Side-chain choices in a minibinder against a Saccharopolyspora HAD family hydrolase

The target is a HAD family hydrolase from Saccharopolyspora, possibly a single domain of it: MPDDEFAALVQEEADGSPPRVFALVEEYGQREDCEIFAWGLEFGKRAAVFDLDGTLFARCASADGAHALFSRIRNVRLAWPSAAAPQPRG

The starting design is a 63-residue minibinder: MSEEEMKAVIKRIAKEGLELYKVTGDEEKAANKVLSMMSRYTDNLKDYEEALDVFFSLVKEYN

Modelled complex:
């Protein structure tokens, strides 16, 4: 197979079913300020959560599960980084 | 891993969390460490929650 055809197949495989990146964002006060607490990857039926240094915090079934777990410790919201899509206009 | 083995892991990790709390005075930091240590053994939320429950009980007793 020519190299350019194989490169296209490789890209297609990577584009097929990538994990979704999510954030657990700590909220301070009553919606006064916030800060990234942890990052996560959600695969189909699995998720992994990492601290800001990249060390594994937890393995679980979903981003929602991770949010529930870490909410036992701190006031966090689940957020999904935007794709490269345009921002909504007012 | 058997239920009894998991309970032993949970108890050990919760005690390690208590020791970190004694050194740092930071309950939230110690709780984070408990979760991180549990991640080597389980992906079941119930096991993580039990480890936190045991850890928080140990902190309450220590204080």
């Amino acid at each position: 197979m020519p190299d350019d055809e194989f490169a296209a197949l490789v890209q297609e495989e990577a584009d097929g079913s990538p994990p979704r990146v999510f954030a657990l964002v700590e909220e301070y006060g009553q919606r006064e300020d916030c800060e990234i607490f942890a990052w996560g990857l959600e695969f189909g039926k699995r998720a992994a959560v990492f601290d800001l240094d990249g060390t594994l915090f937890a393995r679980c079934a979903s981003a929602d599960g991770a949010h529930a777990l870490f909410s036992r410790i701190r006031n966090v919201r689940l957020a999904w980084p935007s794709a490269a899509a345009p921002q909504p206009r007012g | 891993m058997s239920e009894e083995e998991m309970k032993a892991v949970i108890k050990r990790i919760a005690k390690e969390g208590l020791e970190l709390y004694k050194v740092t005075g930071d309950e939230e930091k110690a709780a984070n460490k408990v979760l991180s240590m549990m991640s080597r053994y389980t992906d079941n939320l119930k096991d993580y929650e039990e480890a936190l429950d045991v850890f928080f009980s140990l902190v309450k007793e220590y204080n």

All structures here are computed, so every effect on binding is a prediction and not a measurement.

The binder meets the target with its second and third helices and the loop between them. Binder Ala31, Leu35, Leu45 and Leu52 lie against a target helix bearing Leu69, Phe70, Arg72 and Ile73, while binder Asn32 reaches target Phe37 and Phe57. Alongside, binder Ser36, Ser39, Thr42 and Tyr48 hydrogen-bond to the target's mostly strand-shaped segment from Leu56 to Arg59. Salt bridges join binder Glu28 to target Arg74 and binder Asp53 to target Arg72. Each candidate makes one mutation in the binder, starting from the best design so far.

1. The model estimates that Ser57Glu leaves binding about the same. This position on the binder's third helix makes no lasting contact with the target as either serine or glutamate, so the added charge apparently has nothing to act on. The starting design stays in place.

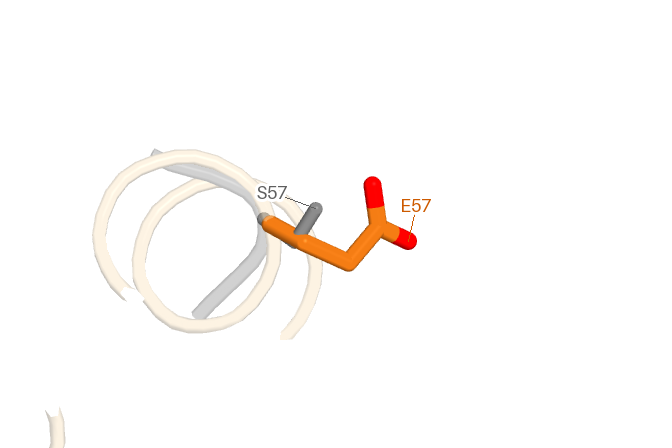
Ser57Glu is shown with the old side chain in gray and the new one in orange; target residues, blue in these close-ups, are too distant to appear here. In every panel, a dashed line is a polar contact in that particular model; the text counts only contacts that most of the models share.

2. With Glu28Lys, the binder is predicted to outperform the best design so far. The glutamate, on the second helix, forms a salt bridge with target Arg74 but also sits near the negative charge of target Glu26. Lysine gives up the bridge and lies against target Ile73 and Arg74. Relief of the repulsion probably outweighs the lost pairing, a reminder to consider all the neighbors of a charge. Lys28 is carried forward.

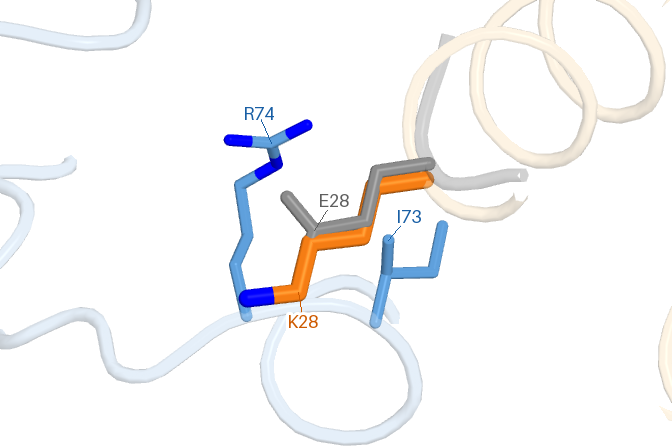
Glu28Lys is shown beside target Ile73 and Arg74.

3. Modeled binding of the target deteriorates after Leu35Asp. The leucine extends from the second helix into a hydrophobic patch formed by target Leu69, Phe70 and Ile73. With aspartate, the binder adopts a different pose, in which the new side chain forms a salt bridge with target Arg59. That pairing seems a poor exchange for the nonpolar contacts, and Leu35 stays.

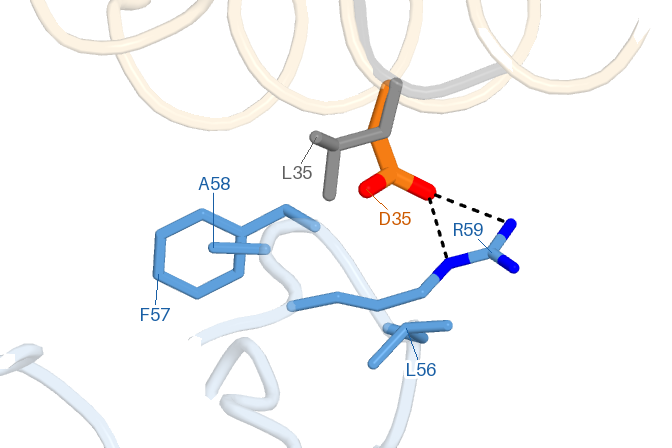
Leu35Asp is shown with target Leu56, Phe57, Ala58 and Arg59, with the old binder overlaid on the new pose.

4. Predicted affinity for the Asn44Tyr variant goes down. The asparagine, in the binder's loop, only grazes target Arg59, and tyrosine finds no stable partner. Nearby, binder Asp43 gains a salt bridge to that arginine, while binder Thr42 loses its backbone hydrogen bond to it. The cost may therefore come from a rearranged loop. Asn44 is retained.

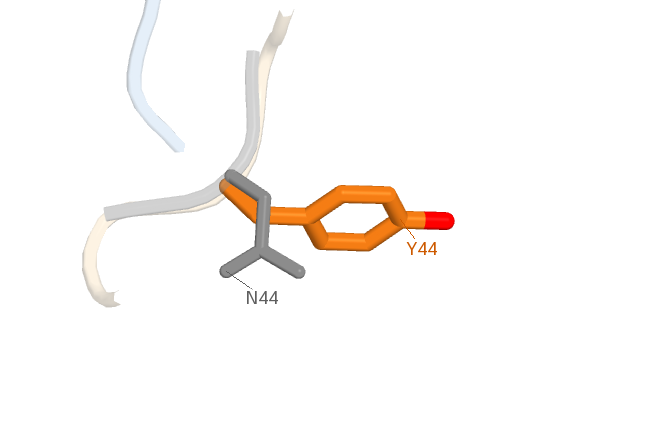
Asn44Tyr is shown with no target residue near enough to draw.

5. It seems from the model that the Asn32Leu variant binds the target far more strongly than the best design so far. Asparagine on the second helix rests against target Phe37 and Phe57. Leucine keeps those contacts and also reaches target Phe70 and Ile73, while binder Tyr48 gains contact with target Arg59. A polar amide is costly to bury among aromatic rings, so a nonpolar side chain of similar size plausibly suits this pocket much better. Leu32 is carried forward.

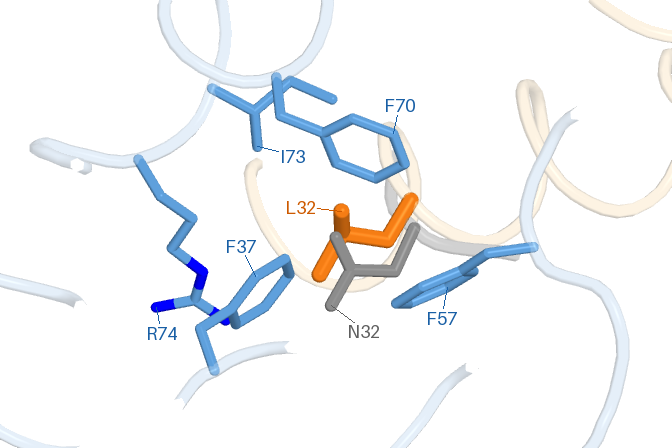
Asn32Leu is shown among target Phe37, Phe57, Phe70, Ile73 and Arg74.

6. The computed binding call for Leu35Gln is a large loss. Glutamine still touches target Leu69 and Phe70 but no longer meets Ile73. Because it carries no charge, the result suggests that polarity alone is enough to spoil the match with this patch. Leu35 stays.

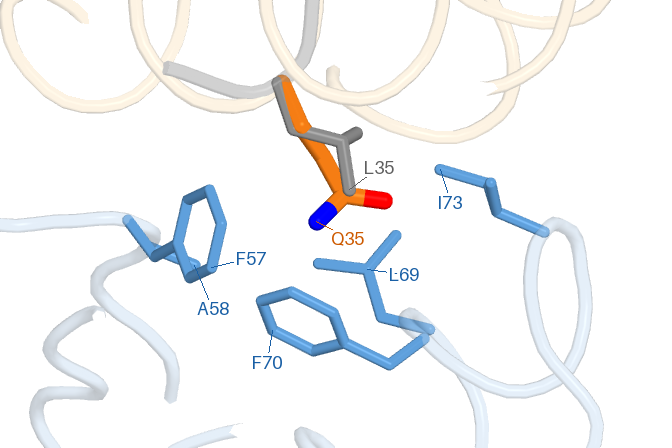
Leu35Gln is shown with target Phe57, Ala58, Leu69, Phe70 and Ile73.

7. The model estimates that Glu49Asn boosts binding. Glutamate on the third helix makes only glancing contact with target Leu69 and Arg72, despite its complementary charge to the arginine. Asparagine hydrogen-bonds to target Arg72 through both its side chain and its backbone, so the shorter residue appears to offer better geometry. Asn49 joins Lys28 and Leu32 in the best design so far.

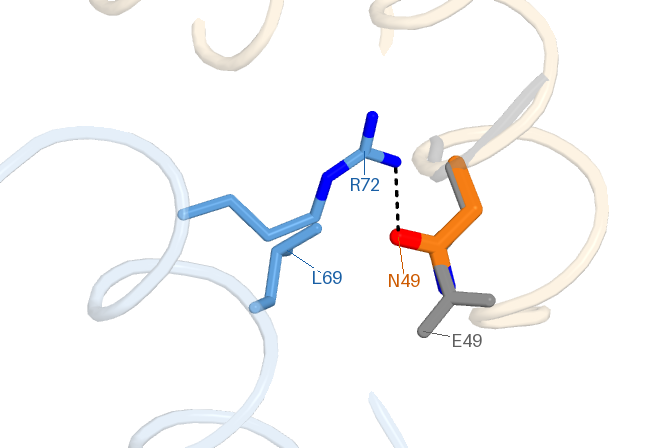
Glu49Asn is shown next to target Leu69 and Arg72.

8. With Thr42Gln, the binder is predicted to underperform the best design so far by a wide margin. The backbone of this loop threonine hydrogen-bonds to target Arg59, whereas glutamine hardly reaches it. Binder Ser39 also loses contact with target Ala58, and binder Leu45 with target Cys60. The longer side chain probably disturbs how the loop sits against the strand. Thr42 is retained.

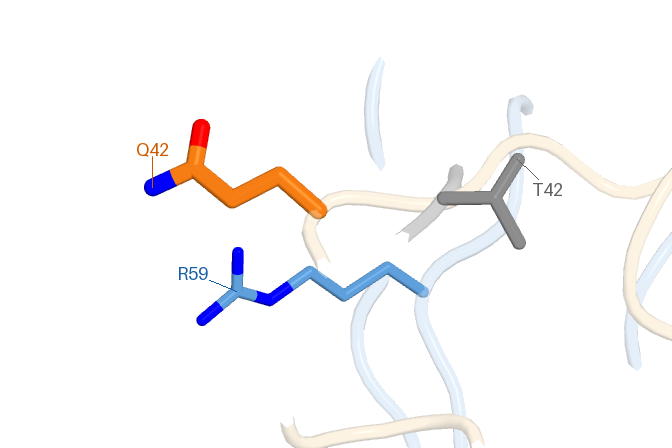
Thr42Gln is shown with target Arg59.

9. Modeled binding remains comparable after Thr42Ser. Serine preserves the backbone hydrogen bond to target Arg59. Elsewhere, binder Ser36 gains contact with target Phe57, and binder Tyr48 loses its packing against target Arg59. Taken with the glutamine result, this suggests that a small hydroxyl-bearing residue supports the loop's shape. With no clear advantage to serine, Thr42 stays.

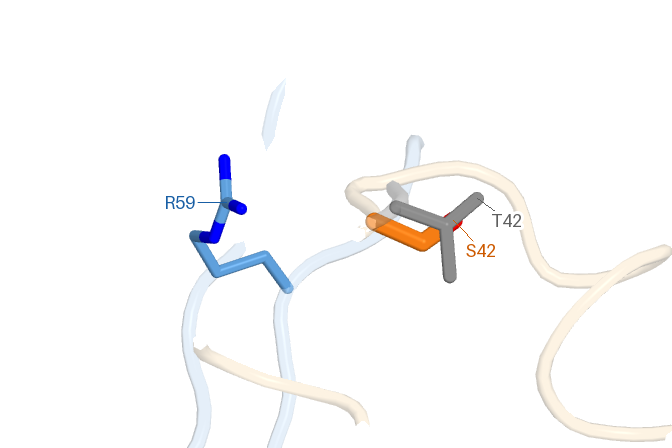
Thr42Ser is shown with target Arg59.

10. Predicted affinity for the Arg40Gln variant stays about the same. Both side chains at this second-helix position merely brush target Arg59, so the positive charge seems to matter little to the interface. The mutation is not carried forward.

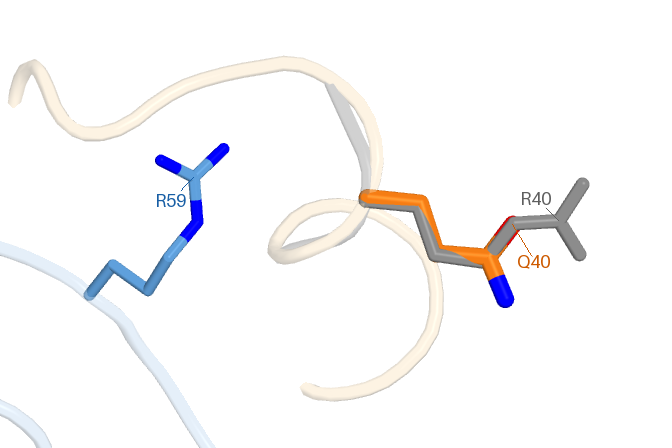
Arg40Gln is shown near target Arg59.

11. The Leu35Glu variant appears, in the model, to bind far less strongly than the best design so far. Glutamate reaches target Leu69, Phe70 and Ile73 just as leucine does, but presumably pays heavily to bury its charge there. Binder Leu32, Ser39 and Leu45 also lose contact with target Phe57, Leu56 and Cys60, respectively, although binder Asp43 now meets that cysteine. Touching the same residues does not guarantee compatible chemistry. Leu35 stays.

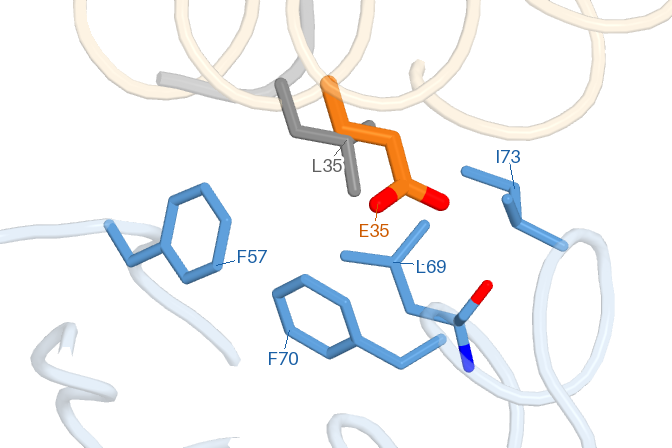
Leu35Glu is shown with target Phe57, Leu69, Phe70 and Ile73.

12. The computed binding call for Ala31Tyr is a large loss. Alanine on the second helix sits against target Ile73. With tyrosine, the binder cannot be placed reliably, so there are no new contacts to interpret. A reasonable guess is that the ring has no room where the methyl group fits. Ala31 is retained.

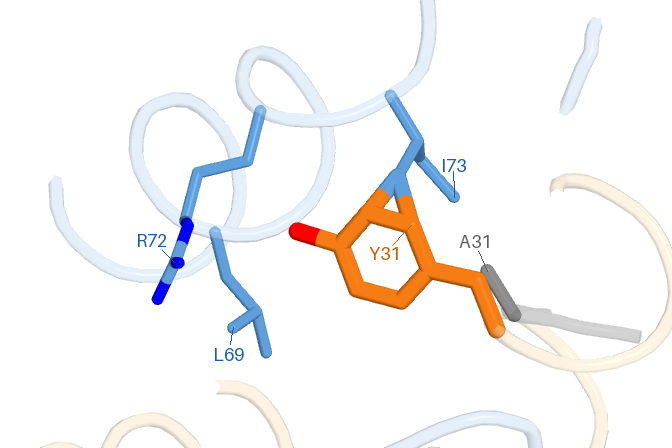
Ala31Tyr is shown with target Leu69, Arg72 and Ile73.

13. The model estimates that Asp43Val greatly diminishes binding. The loop aspartate rests against target Arg59, which valine scarcely contacts. New hydrogen bonds link binder Ser39 to the backbone of target Phe57 and the backbone of binder Tyr41 to target Arg59. However, binder Thr42 loses its bond to that arginine, and binder Ser39 and Leu45 part from target Ala58 and Cys60. The branched, nonpolar valine may favor a loop shape that fits less well. Asp43 stays.

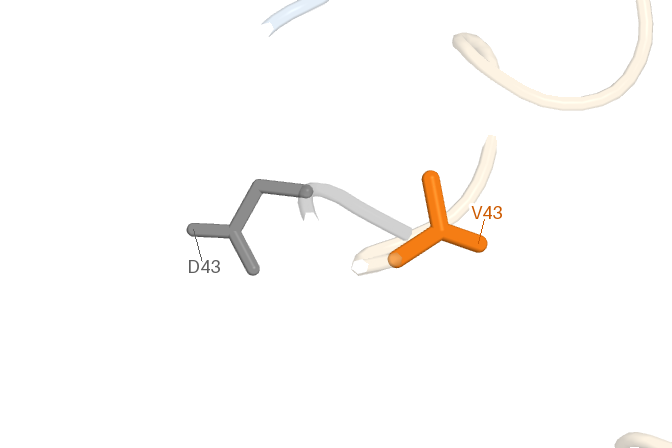
Asp43Val is shown with the old binder overlaid on the new pose and no target residue near enough to draw.

14. With Lys28Ile, the binder is predicted to fall far short of the best design so far. Lysine at this stage touches target Ile73, and isoleucine touches both that residue and target Arg74, so the contacts do not explain the loss. One possibility is that positive charge is useful near target Glu26, which would also fit lysine's advantage over glutamate. Lys28 is retained.

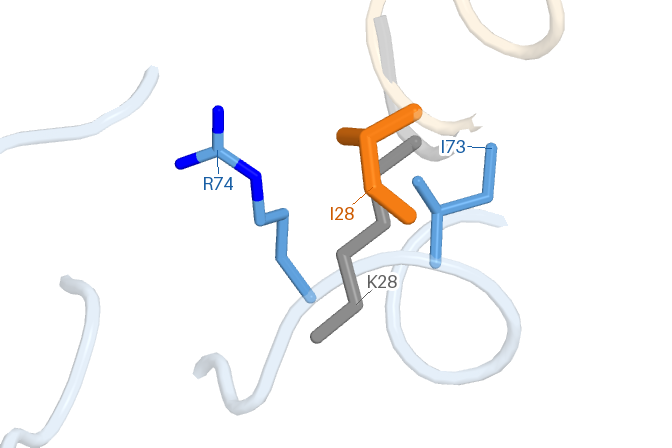
Lys28Ile is shown beside target Ile73 and Arg74.

15. Modeled binding deteriorates after Tyr48Asp. From the third helix, tyrosine spans target Ala58, Arg59 and Leu69 and hydrogen-bonds to the arginine's backbone. Aspartate keeps only the contact with target Leu69, and binder Ser39 loses touch with target Ala58. The short side chain seems unable to bridge the target's helix and strand as the ring does. Tyr48 stays.

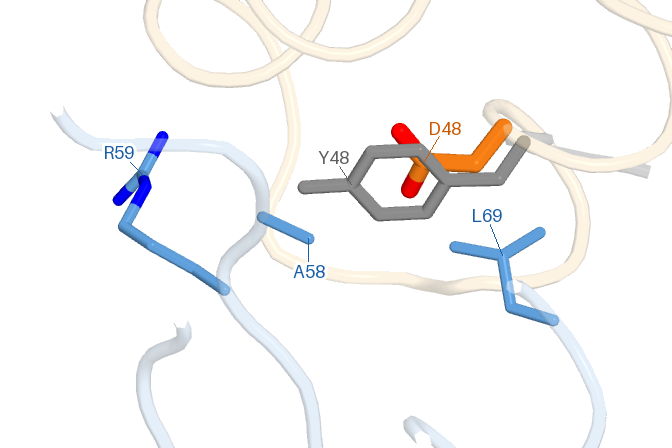
Tyr48Asp is shown with target Ala58, Arg59 and Leu69.

16. Predicted affinity for the Asn49Pro variant goes down sharply. Proline keeps the backbone hydrogen bond to target Arg72 and meets target Leu69, but the side-chain hydrogen bond disappears. Contacts also shift around binder Ser39 and Leu45, and binder Asp43 leaves target Arg59. Proline lacks the amide hydrogen used in helical bonding, so distortion of the third helix may add to the cost. Asn49 is retained.

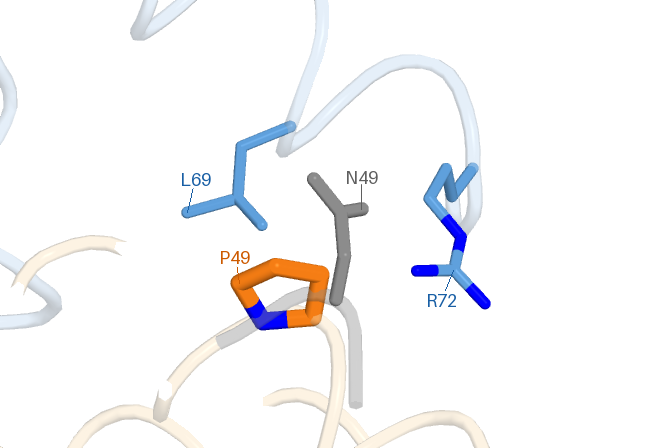
Asn49Pro is shown next to target Leu69 and Arg72.

The best design overall is candidate 7, which combines Glu28Lys, Asn32Leu and Glu49Asn. Its interface is modeled with confidence, and it is predicted to bind far better than the starting design.

Its sequence is: MSEEEMKAVIKRIAKEGLELYKVTGDEKKAALKVLSMMSRYTDNLKDYNEALDVFFSLVKEYN

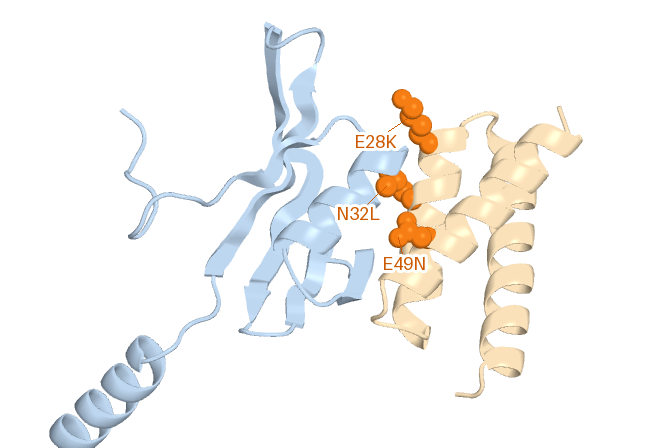
The whole final complex is shown with the target in pale blue, the binder in pale orange and the side chains that differ from the start as orange spheres.

Against this target, the predictions favor a hydrophobic center, with leucines at binder positions 32 and 35 covering target Phe37, Phe57, Leu69, Phe70 and Ile73. Beside them, they favor a small alanine at binder position 31 and a tyrosine at 48 that reaches from the target's helix to its strand. Binder Leu45 and Leu52 extend this surface, and binder Ser36, Ser39 and Asp53 supply polar contacts, though no candidate varies them.

Around that center, the predictions favor lysine at binder position 28, asparagine at 49 to hydrogen-bond with target Arg72, and a loop that holds its backbone against target Arg59, with threonine or serine at 42, aspartate at 43 and asparagine at 44. Binder positions 40 and 57 tolerate the mutations tried. The modeled results argue against polar or charged side chains in the hydrophobic center, bulk at 31, glutamate or isoleucine at 28, a short acid at 48, proline at 49, and loop mutations that break the backbone hydrogen bond from binder position 42 to target Arg59.